Student: The target is a gamma-glutamylcyclotransferase family protein: MTTLFTYGTLKRGFQNHHRIFGGYDIKITPAWTYGKLYDLGYFPALTEGNNKVYGELIEFDNPEILNRVDYLEGFKGKNHPHNYYERRMVDVFVGDDTVTAWAYFLNKSKIIESDGELITSGVW

The starting nanobody, numbered sequentially, is: QVQLQESGGGLVQAGGSLRLSCAASGHVGGKPPVGWFRQAPGKEREFVGAISGIDDDTSYADSVKDRFTISRDNAKNTVYLEMNNLKPEDTAVYYCAAMGSLFGELDDEDDYQYWGQGTQVTVSS

In silico complex, binder last:
């Protein structure tokens, strides 16, 4: 069982959802986490922070799905020097419950390089 | 709501050169892979070449290798396709496309989410 928090292009109705999850058994639940959400144009980015960031919790058993997401996000392994996004376990809130899930983070220097714009609503 | 617009197409004689531009507009901070595809009359759309988002590595279809060059101007949010030694079989509508992700299969059009309207290139003999 793998649990992934999505806040951008992997959400239902967004451009990468079907490409990554189509044909697989998954469970989707609305959720949020603490952070700051930035718009980079083609896709968003998440940093540490105290804002609410809204998205979806996606649960699946097939380990190949996470490998496909890692490739799409440029994550090559924990602390890999060529990572674009970093994948971390974070607390994710579903109603009154808290679960731990993977989420992809972008460091502040890359957000600045990309002219990232803060999304105060927490919804991309 | 990133939008892509191709320009620079036109009529050129065989052996000639053209440079196509793919300009991105809207809020454009990320730098995903950008690809060029083309569709000749009565044929399926085919991959021409692409530039990766992070390291600017390029990839080309065999039919255009050594004649076409892709480059990126980050200050202008523009990707160029420089076409040299053009042949009548290069006649097509040329499309630029960008991924909605940092990585993907550069030659798979299904990995591209943002598409321009296309620009016509006609190579006369």
């Amino acid at each position: 069982m793998t649990t992934l928090f999505t806040y951008g292009t992997l959400k239902r109705g967004f451009q990468n959802h079907h490409r990554i999850f189509g044909g697989y058994d998954i469970k989707i639940t609305p959720a949020w986490t603490y952070g700051k959400l930035y718009d980079l144009g083609y896709f968003p980015a998440l940093t540490e922070g105290n804002n609410k960031v809204y998205g979806e919790l996606i649960e699946f058993d097939n380990p190949e799905i996470l490998n496909r997401v890692d490739y799409l996000e440029g994550f090559k392994g924990k602390n890999h020097p060529h990572n674009y996004y970093e994948r971390r376990m974070v607390d994710v809130f579903v109603g009154d419950d808290t679960v731990t899930a993977w989420a992809y983070f972008l460091n502040k220097s890359k957000i600045i390089e990309s002219d990232g714009e803060l999304i105060t609503s927490g919804v991309w | 709501q990133v939008q892509l617009q191709e320009s620079g197409g036109g009529l050129v004689q065989a052996g000639g050169s053209l440079r196509l531009s793919c300009a991105a507009s809207g809020h454009v901070g990320g730098k995903p892979p950008v690809g060029w595809f083309r569709q000749a009359p009565g044929k399926e759309r085919e991959f021409v070449g692409a530039i990766s988002g992070i390291d600017d590595d390029t990839s080309y279809a065999d039919s255009v290798k050594d004649r076409f060059t892709i480059s990126r101007d980050n200050a202008k949010n523009t990707v160029y396709l420089e076409m040299n030694n053009l042949k009548p079989e290069d006649t097509a509508v040329y499309y630029c496309a960008a991924m909605g992700s940092l990585f993907g299969e550069l030659d798979d059009e299904d990995d591209y989410q943002y598409w321009g309207q296309g620009t016509q290139v006609t190579v006369s003999s």

Tutor: All structures here are models, and the effects on binding are predicted from them rather than measured.

Student: What does E105D do? E105, in the binder's CDR3, has no steady contact with the target.

Tutor: It is predicted to be neutral. The shorter acid makes no lasting contact either, so the starting design remains the parent, the best design so far.

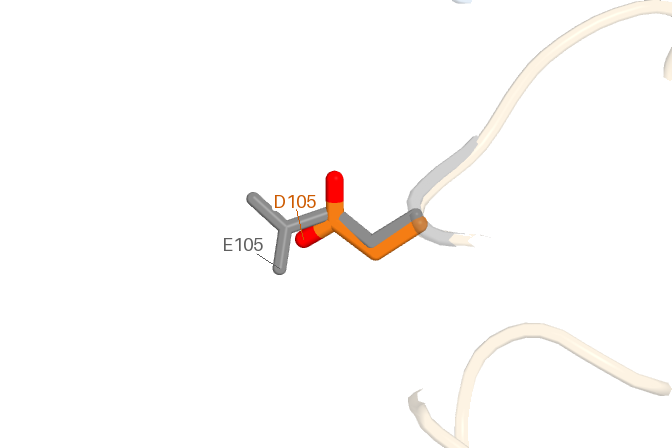
E105D, with no target residue close enough to draw; close-ups show old side chains in gray, new ones in orange and target residues in blue. Only one of the repeated predictions is pictured each time, with dashes for its possible hydrogen bonds; some don't hold up in repeat predictions, and the text doesn't count them.

Student: What about G30V/Q113F? G30 in CDR1 makes a backbone hydrogen bond with target L40, and Q113 in CDR3 rests against target Q15.

Tutor: The pair is predicted to improve binding and becomes the parent. F113 stays against Q15, while V30 meets target L40, Y42 and F43, although CDR1 loses backbone bonding to L40. Valine plausibly fills a hydrophobic space that glycine leaves empty, but the credit cannot be divided.

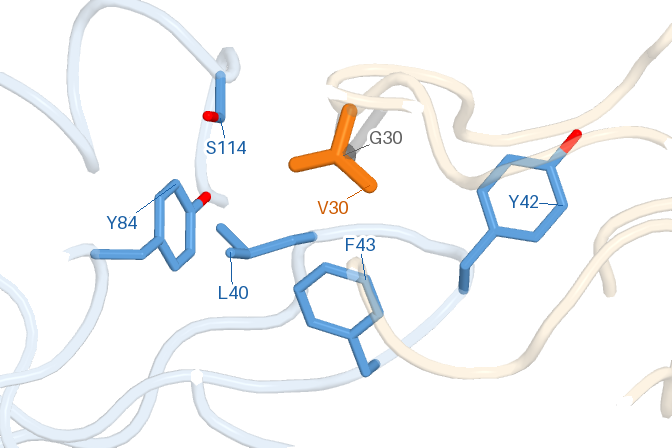
G30V with target L40, Y42, F43, Y84 and S114.

Student: And P32I/Y114F? Both binder residues lean on target Y42, and Y114 also hydrogen-bonds to its backbone and to target Q15.

Tutor: This scores below the parent. Both replacements still touch Y42, but phenylalanine has no hydroxyl and those hydrogen bonds disappear. That is a likely cost, though losing the rigid proline may also matter.

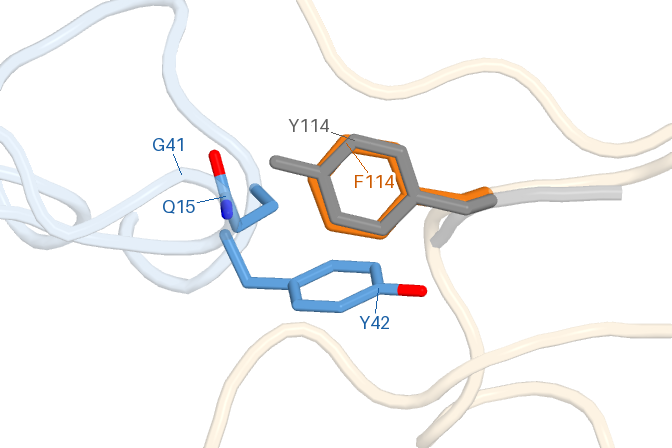
Y114F with target Q15, G41 and Y42.

Student: How does G29Q/Y114T fare? G29 in CDR1 only grazes target L40, E113 and S114, while binder Y114 has its contacts with Y42 and Q15.

Tutor: It is predicted to be very damaging. Q29 gains contact and a backbone bond with L40, but T114 loses the tyrosine's hydrogen bonds, and binder H27 loses one to target D115. Threonine is probably too short to substitute for tyrosine, though either change could be responsible.

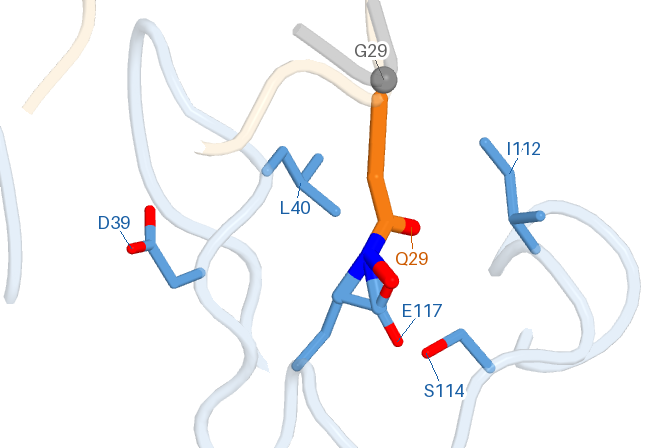
G29Q with target D39, L40, I112, S114 and E117.

Student: What happens with P33D/S101G? P33 in CDR1 has no steady target contact, and S101 in CDR3 touches target L72.

Tutor: The pair scores far below the parent. The complex cannot be modelled reliably, so there are no new contacts to read. Removing a proline and adding a glycine might loosen both loops.

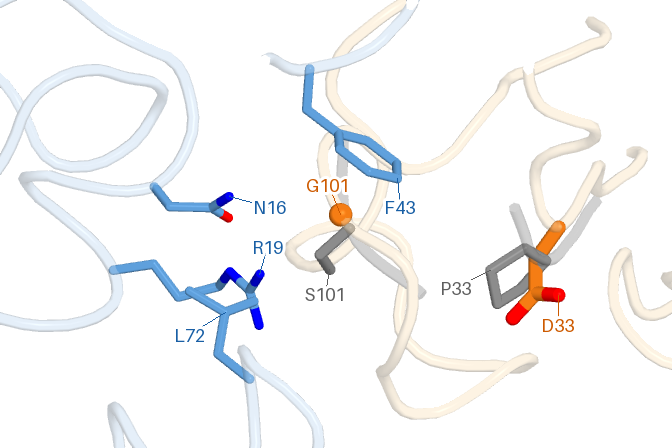
S101G and P33D with target N16, R19, F43 and L72.

Student: And G100I/F103Y, in CDR3? G100 sits lightly against target T9, N16, Y42 and F43, and F103 covers target Y71 through G74.

Tutor: That is computed to be strongly unfavorable, and the binder's placement becomes uncertain. Isoleucine may not fit where glycine approaches the target, although the added hydroxyl at 103 cannot be cleared of blame.

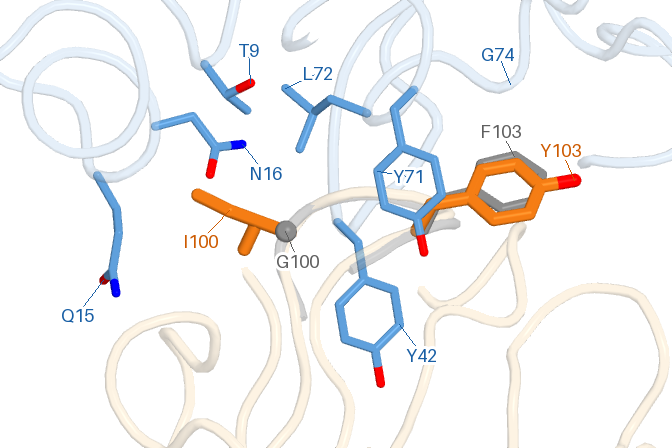
F103Y and G100I with target T9, Q15, N16, Y42, Y71, L72 and G74.

Student: What does F113E do? Binder F113 lies against target Q15.

Tutor: It is predicted to be highly advantageous and gives a new parent. E113 touches target F14 and Q15 and hydrogen-bonds to the Q15 backbone. Elsewhere, binder L4 reaches target Y42, and H27 bonds to target E117. A carboxylate can accept hydrogen bonds from backbone amides, which a phenyl ring cannot match, and that probably explains much of the gain.

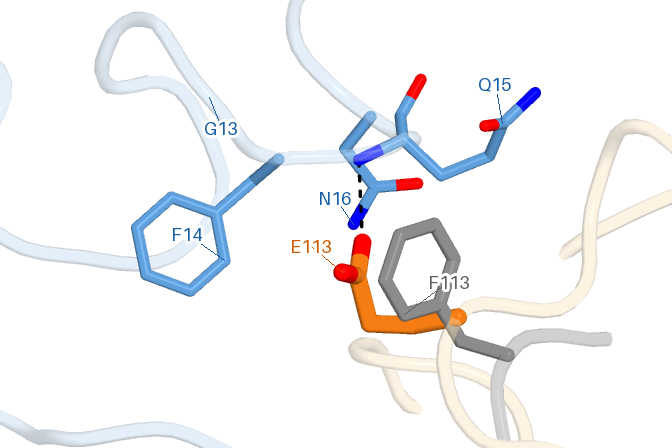
F113E with target G13, F14, Q15 and N16.

Student: How about A98T/E113I? A98 in CDR3 touches target Y42, and binder E113 holds target F14 and Q15.

Tutor: This is predicted to impair binding severely. T98 still meets Y42, but I113 keeps only a touch on Q15, and the recent gains at binder L4 and H27 vanish. This fits a need for a hydrogen-bond acceptor at 113, though threonine's bulk may contribute.

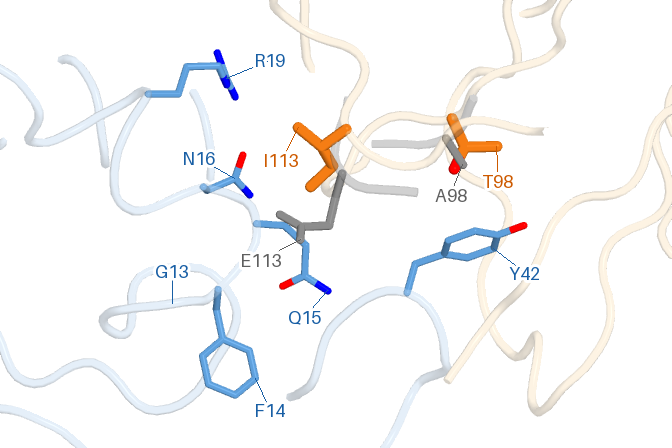
E113I and A98T with target G13, F14, Q15, N16, R19 and Y42.

Student: And I54L/L102P? I54 in CDR2 has no steady contact in this parent, while L102 in CDR3 sits against target F43 and Y84.

Tutor: The pair scores above the parent and replaces it. L54 still has no steady contact, but P102 adds target Y85. The neighboring binder residues adjust: F103 gives up contacts with target R19 and Y71, reaches Y84 and makes a backbone bond with L72, while the G104 backbone bonds to Y71. Proline may shape the loop helpfully, though it is not tested alone.

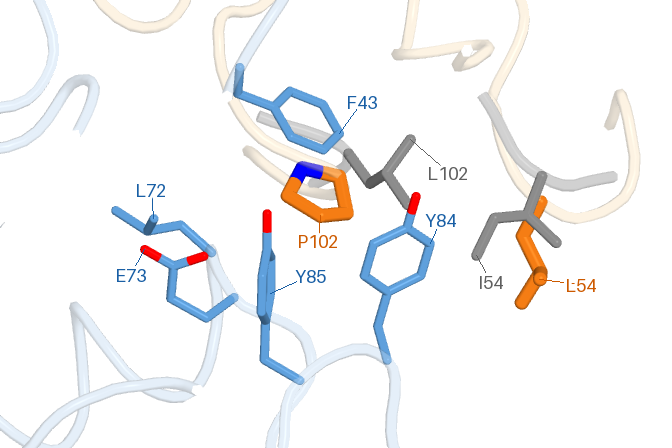
L102P and I54L with target F43, L72, E73, Y84 and Y85.

Student: What comes of P32M/G104M? Binder P32 rests on target Y42, and G104 has that backbone bond to target Y71.

Tutor: The step is computed to be very unfavorable, with no dependable model of the complex. Proline and glycine both have unusual backbone preferences, so methionine could distort either loop.

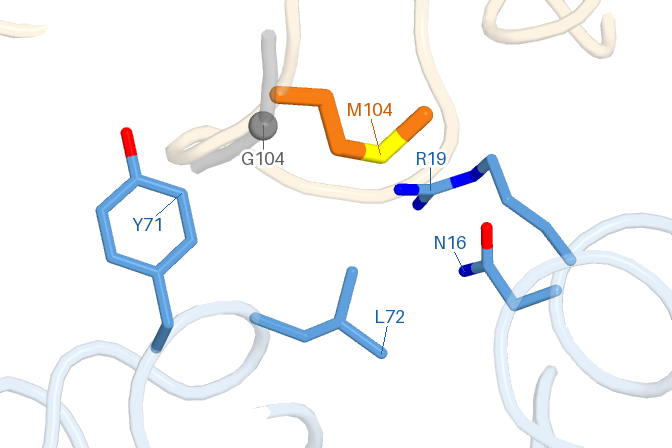
G104M with target N16, R19, Y71 and L72.

Student: What about D111E? D111 in CDR3 forms a salt bridge with target R19.

Tutor: It is predicted to be tolerated, with no gain, so the parent stays. Glutamate keeps the salt bridge, although hydrogen bonds from binder V30, G104 and E113 drop out. Either acid length seems able to reach the flexible arginine.

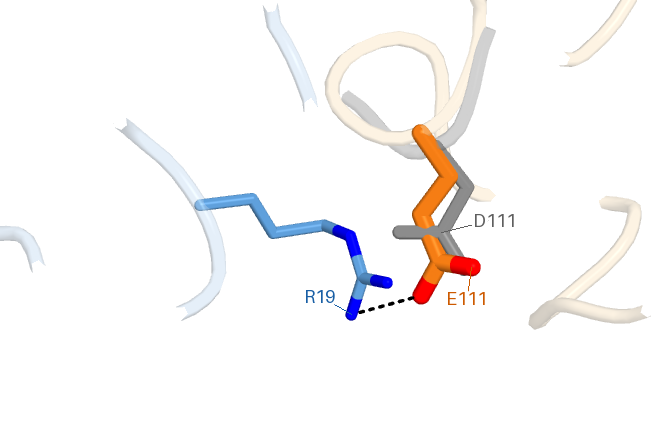
D111E with target R19.

Student: And D110E, next door? The backbone of binder D110 hydrogen-bonds to target Q15.

Tutor: It scores level with the parent, which is kept. The bond persists, presumably because a main-chain contact depends little on side-chain length.

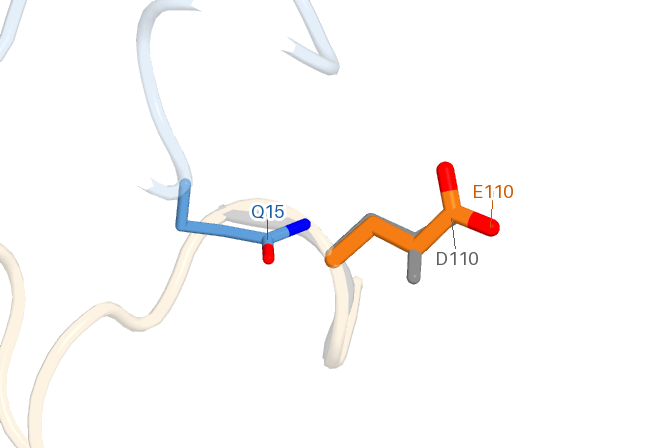
D110E with target Q15.

Student: How does S101D/E113R do? Binder S101 touches target L72, and binder E113 meets target F14 and now bonds to the backbones of Q15 and N16.

Tutor: It is predicted to be severely damaging, and no trustworthy pose emerges. Arginine cannot accept those hydrogen bonds, and aspartate would put a charge beside a leucine. Either could be enough.

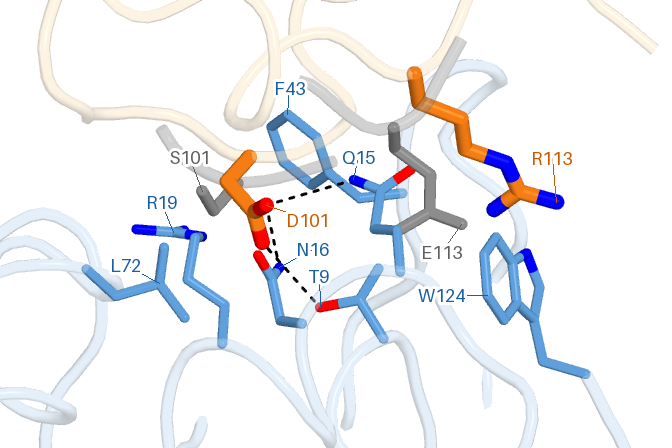
S101D and E113R with target T9, Q15, N16, R19, F43, L72 and W124.

Student: And G100K/S101T? The backbone of binder G100 now bonds to target T9 and N16, with S101 against L72.

Tutor: This scores far below the parent, and the binding geometry is unresolved. Like isoleucine earlier, lysine may be too large for so close an approach, but neither is tested without a second change.

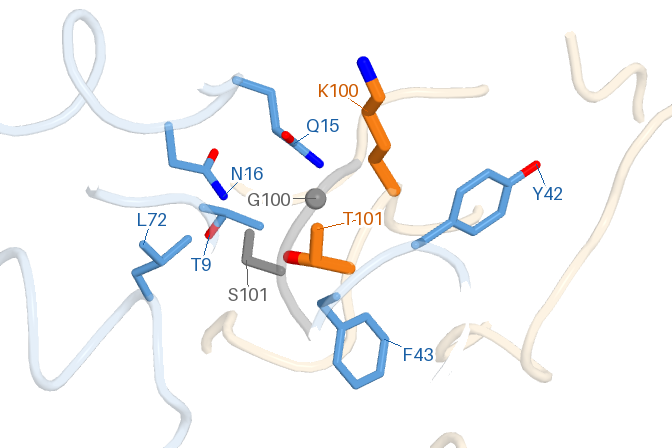
S101T and G100K with target T9, Q15, N16, Y42, F43 and L72.

Student: What does H27Y/P32F do? H27 in CDR1 touches target L40 and hydrogen-bonds to E117 and the backbones of D39 and D115. Binder P32 lies on target Y42.

Tutor: It is predicted to impair binding greatly, leaving the binder's position in doubt. Tyrosine probably cannot reproduce histidine's compact hydrogen bonding, and phenylalanine may crowd Y42 or alter the loop.

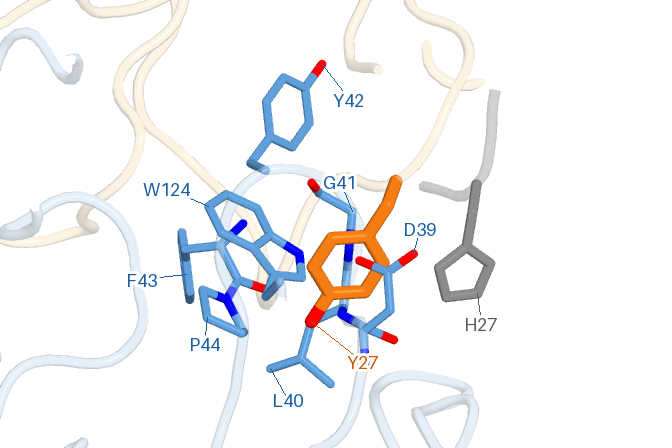
H27Y, with the variant laid onto the earlier design's pose, near target D39, L40, G41, Y42, F43, P44 and W124.

Student: What about V30L? Binder V30 nestles against target L40, Y42 and F43, and now has a backbone bond to L40.

Tutor: It is computed to be unfavorable. Leucine keeps L40 and F43 and extends to target Y84 and S114, but leaves Y42. The shorter valine seems to fit better, so reaching more residues need not help.

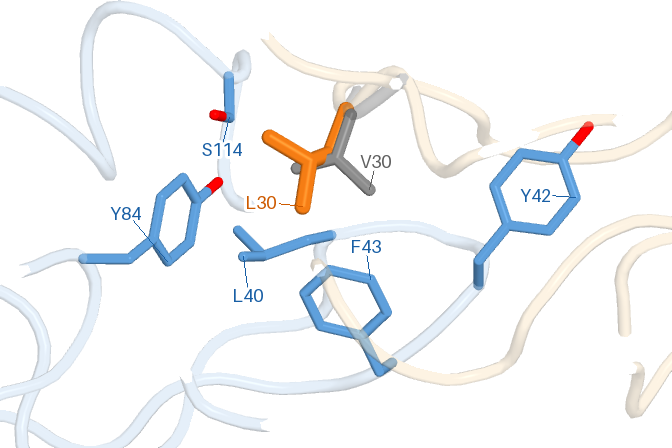
V30L with target L40, Y42, F43, Y84 and S114.

Student: And P102F? Binder P102 sits against target F43, Y84 and Y85.

Tutor: It scores below the parent. Phenylalanine touches the same aromatics, but binder F103 and G104 lose their backbone bonds to target L72 and Y71, and F103 returns to the contacts it had beside leucine. This suggests that proline's value lies in shaping the loop.

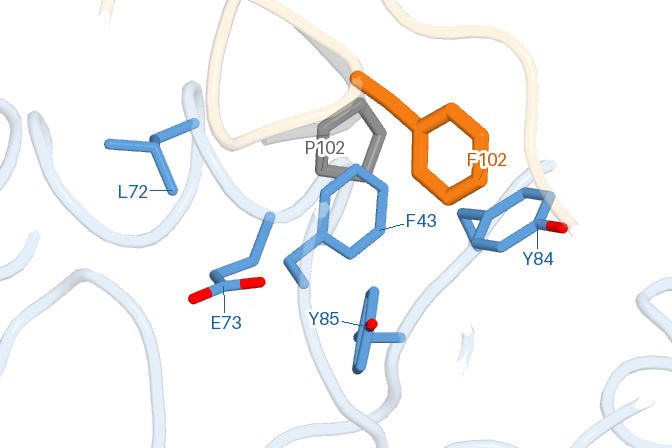
P102F with target F43, L72, E73, Y84 and Y85.

Student: How does G104P/Y114E fare? Binder G104 bonds to target Y71, and Y114 lies against target Y42 and bonds to its backbone.

Tutor: The pair is predicted to be highly damaging, and the modelled arrangement is too uncertain to interpret. Proline restricts the backbone and lacks an amide hydrogen, while glutamate removes the ring beside Y42. Both are plausible costs.

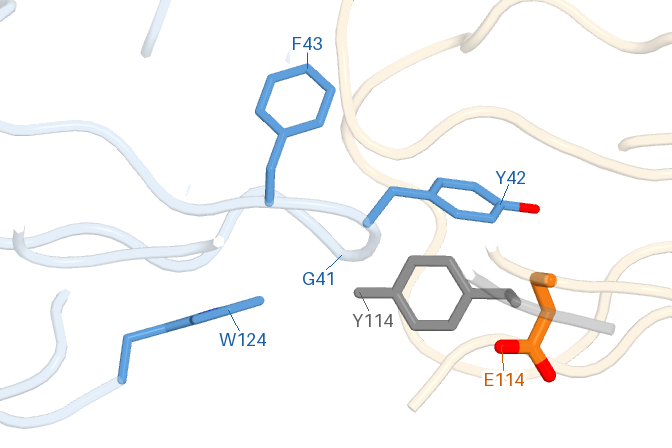
Y114E with target G41, Y42, F43 and W124.

Student: Which design is best overall?

Tutor: The one carrying G30V/I54L/L102P/Q113E, which scores far above the start and has a confidently modelled interface. Its sequence is: QVQLQESGGGLVQAGGSLRLSCAASGHVGVKPPVGWFRQAPGKEREFVGAISGLDDDTSYADSVKDRFTISRDNAKNTVYLEMNNLKPEDTAVYYCAAMGSPFGELDDEDDYEYWGQGTQVTVSS

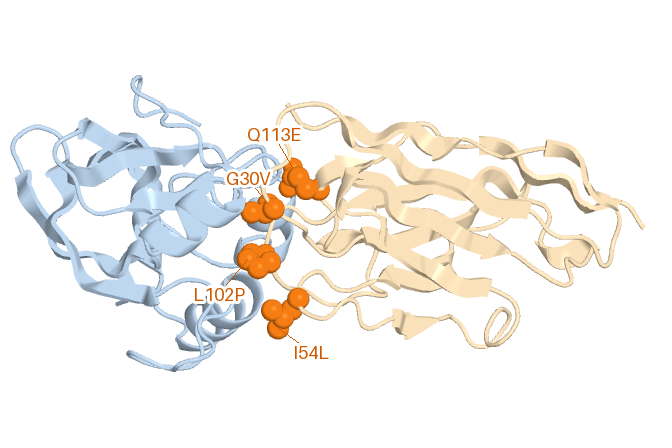
The final complex, with the target in pale blue, the binder in pale orange and side chains that differ from the start as orange spheres.

Student: So what does this target want from a binder?

Tutor: The predictions favor surrounding target Y42 with binder V2, L4, V30, P32, A98 and Y114. Position 30 suits a compact hydrophobe, and 114 appears to need both tyrosine's ring and its hydroxyl. Proline at 102 meets target F43, Y84 and Y85 and seems to position F103 and G104 along target Y71 to G74.

Among polar contacts, the clearest preference is binder E113, bonding to the backbone of target Q15 and N16. Binder H27 links to target D39, D115 and E117, and either acid at 111 pairs with target R19.

The predictions argue against leucine at 30, phenylalanine at 102, and hydrophobic or positive residues in place of E113. They also discourage replacing binder P32, G100, S101, G104 or Y114, though that evidence comes only from paired changes. Swapping one acid for the other at 105, 110 or 111 is expected to make little difference.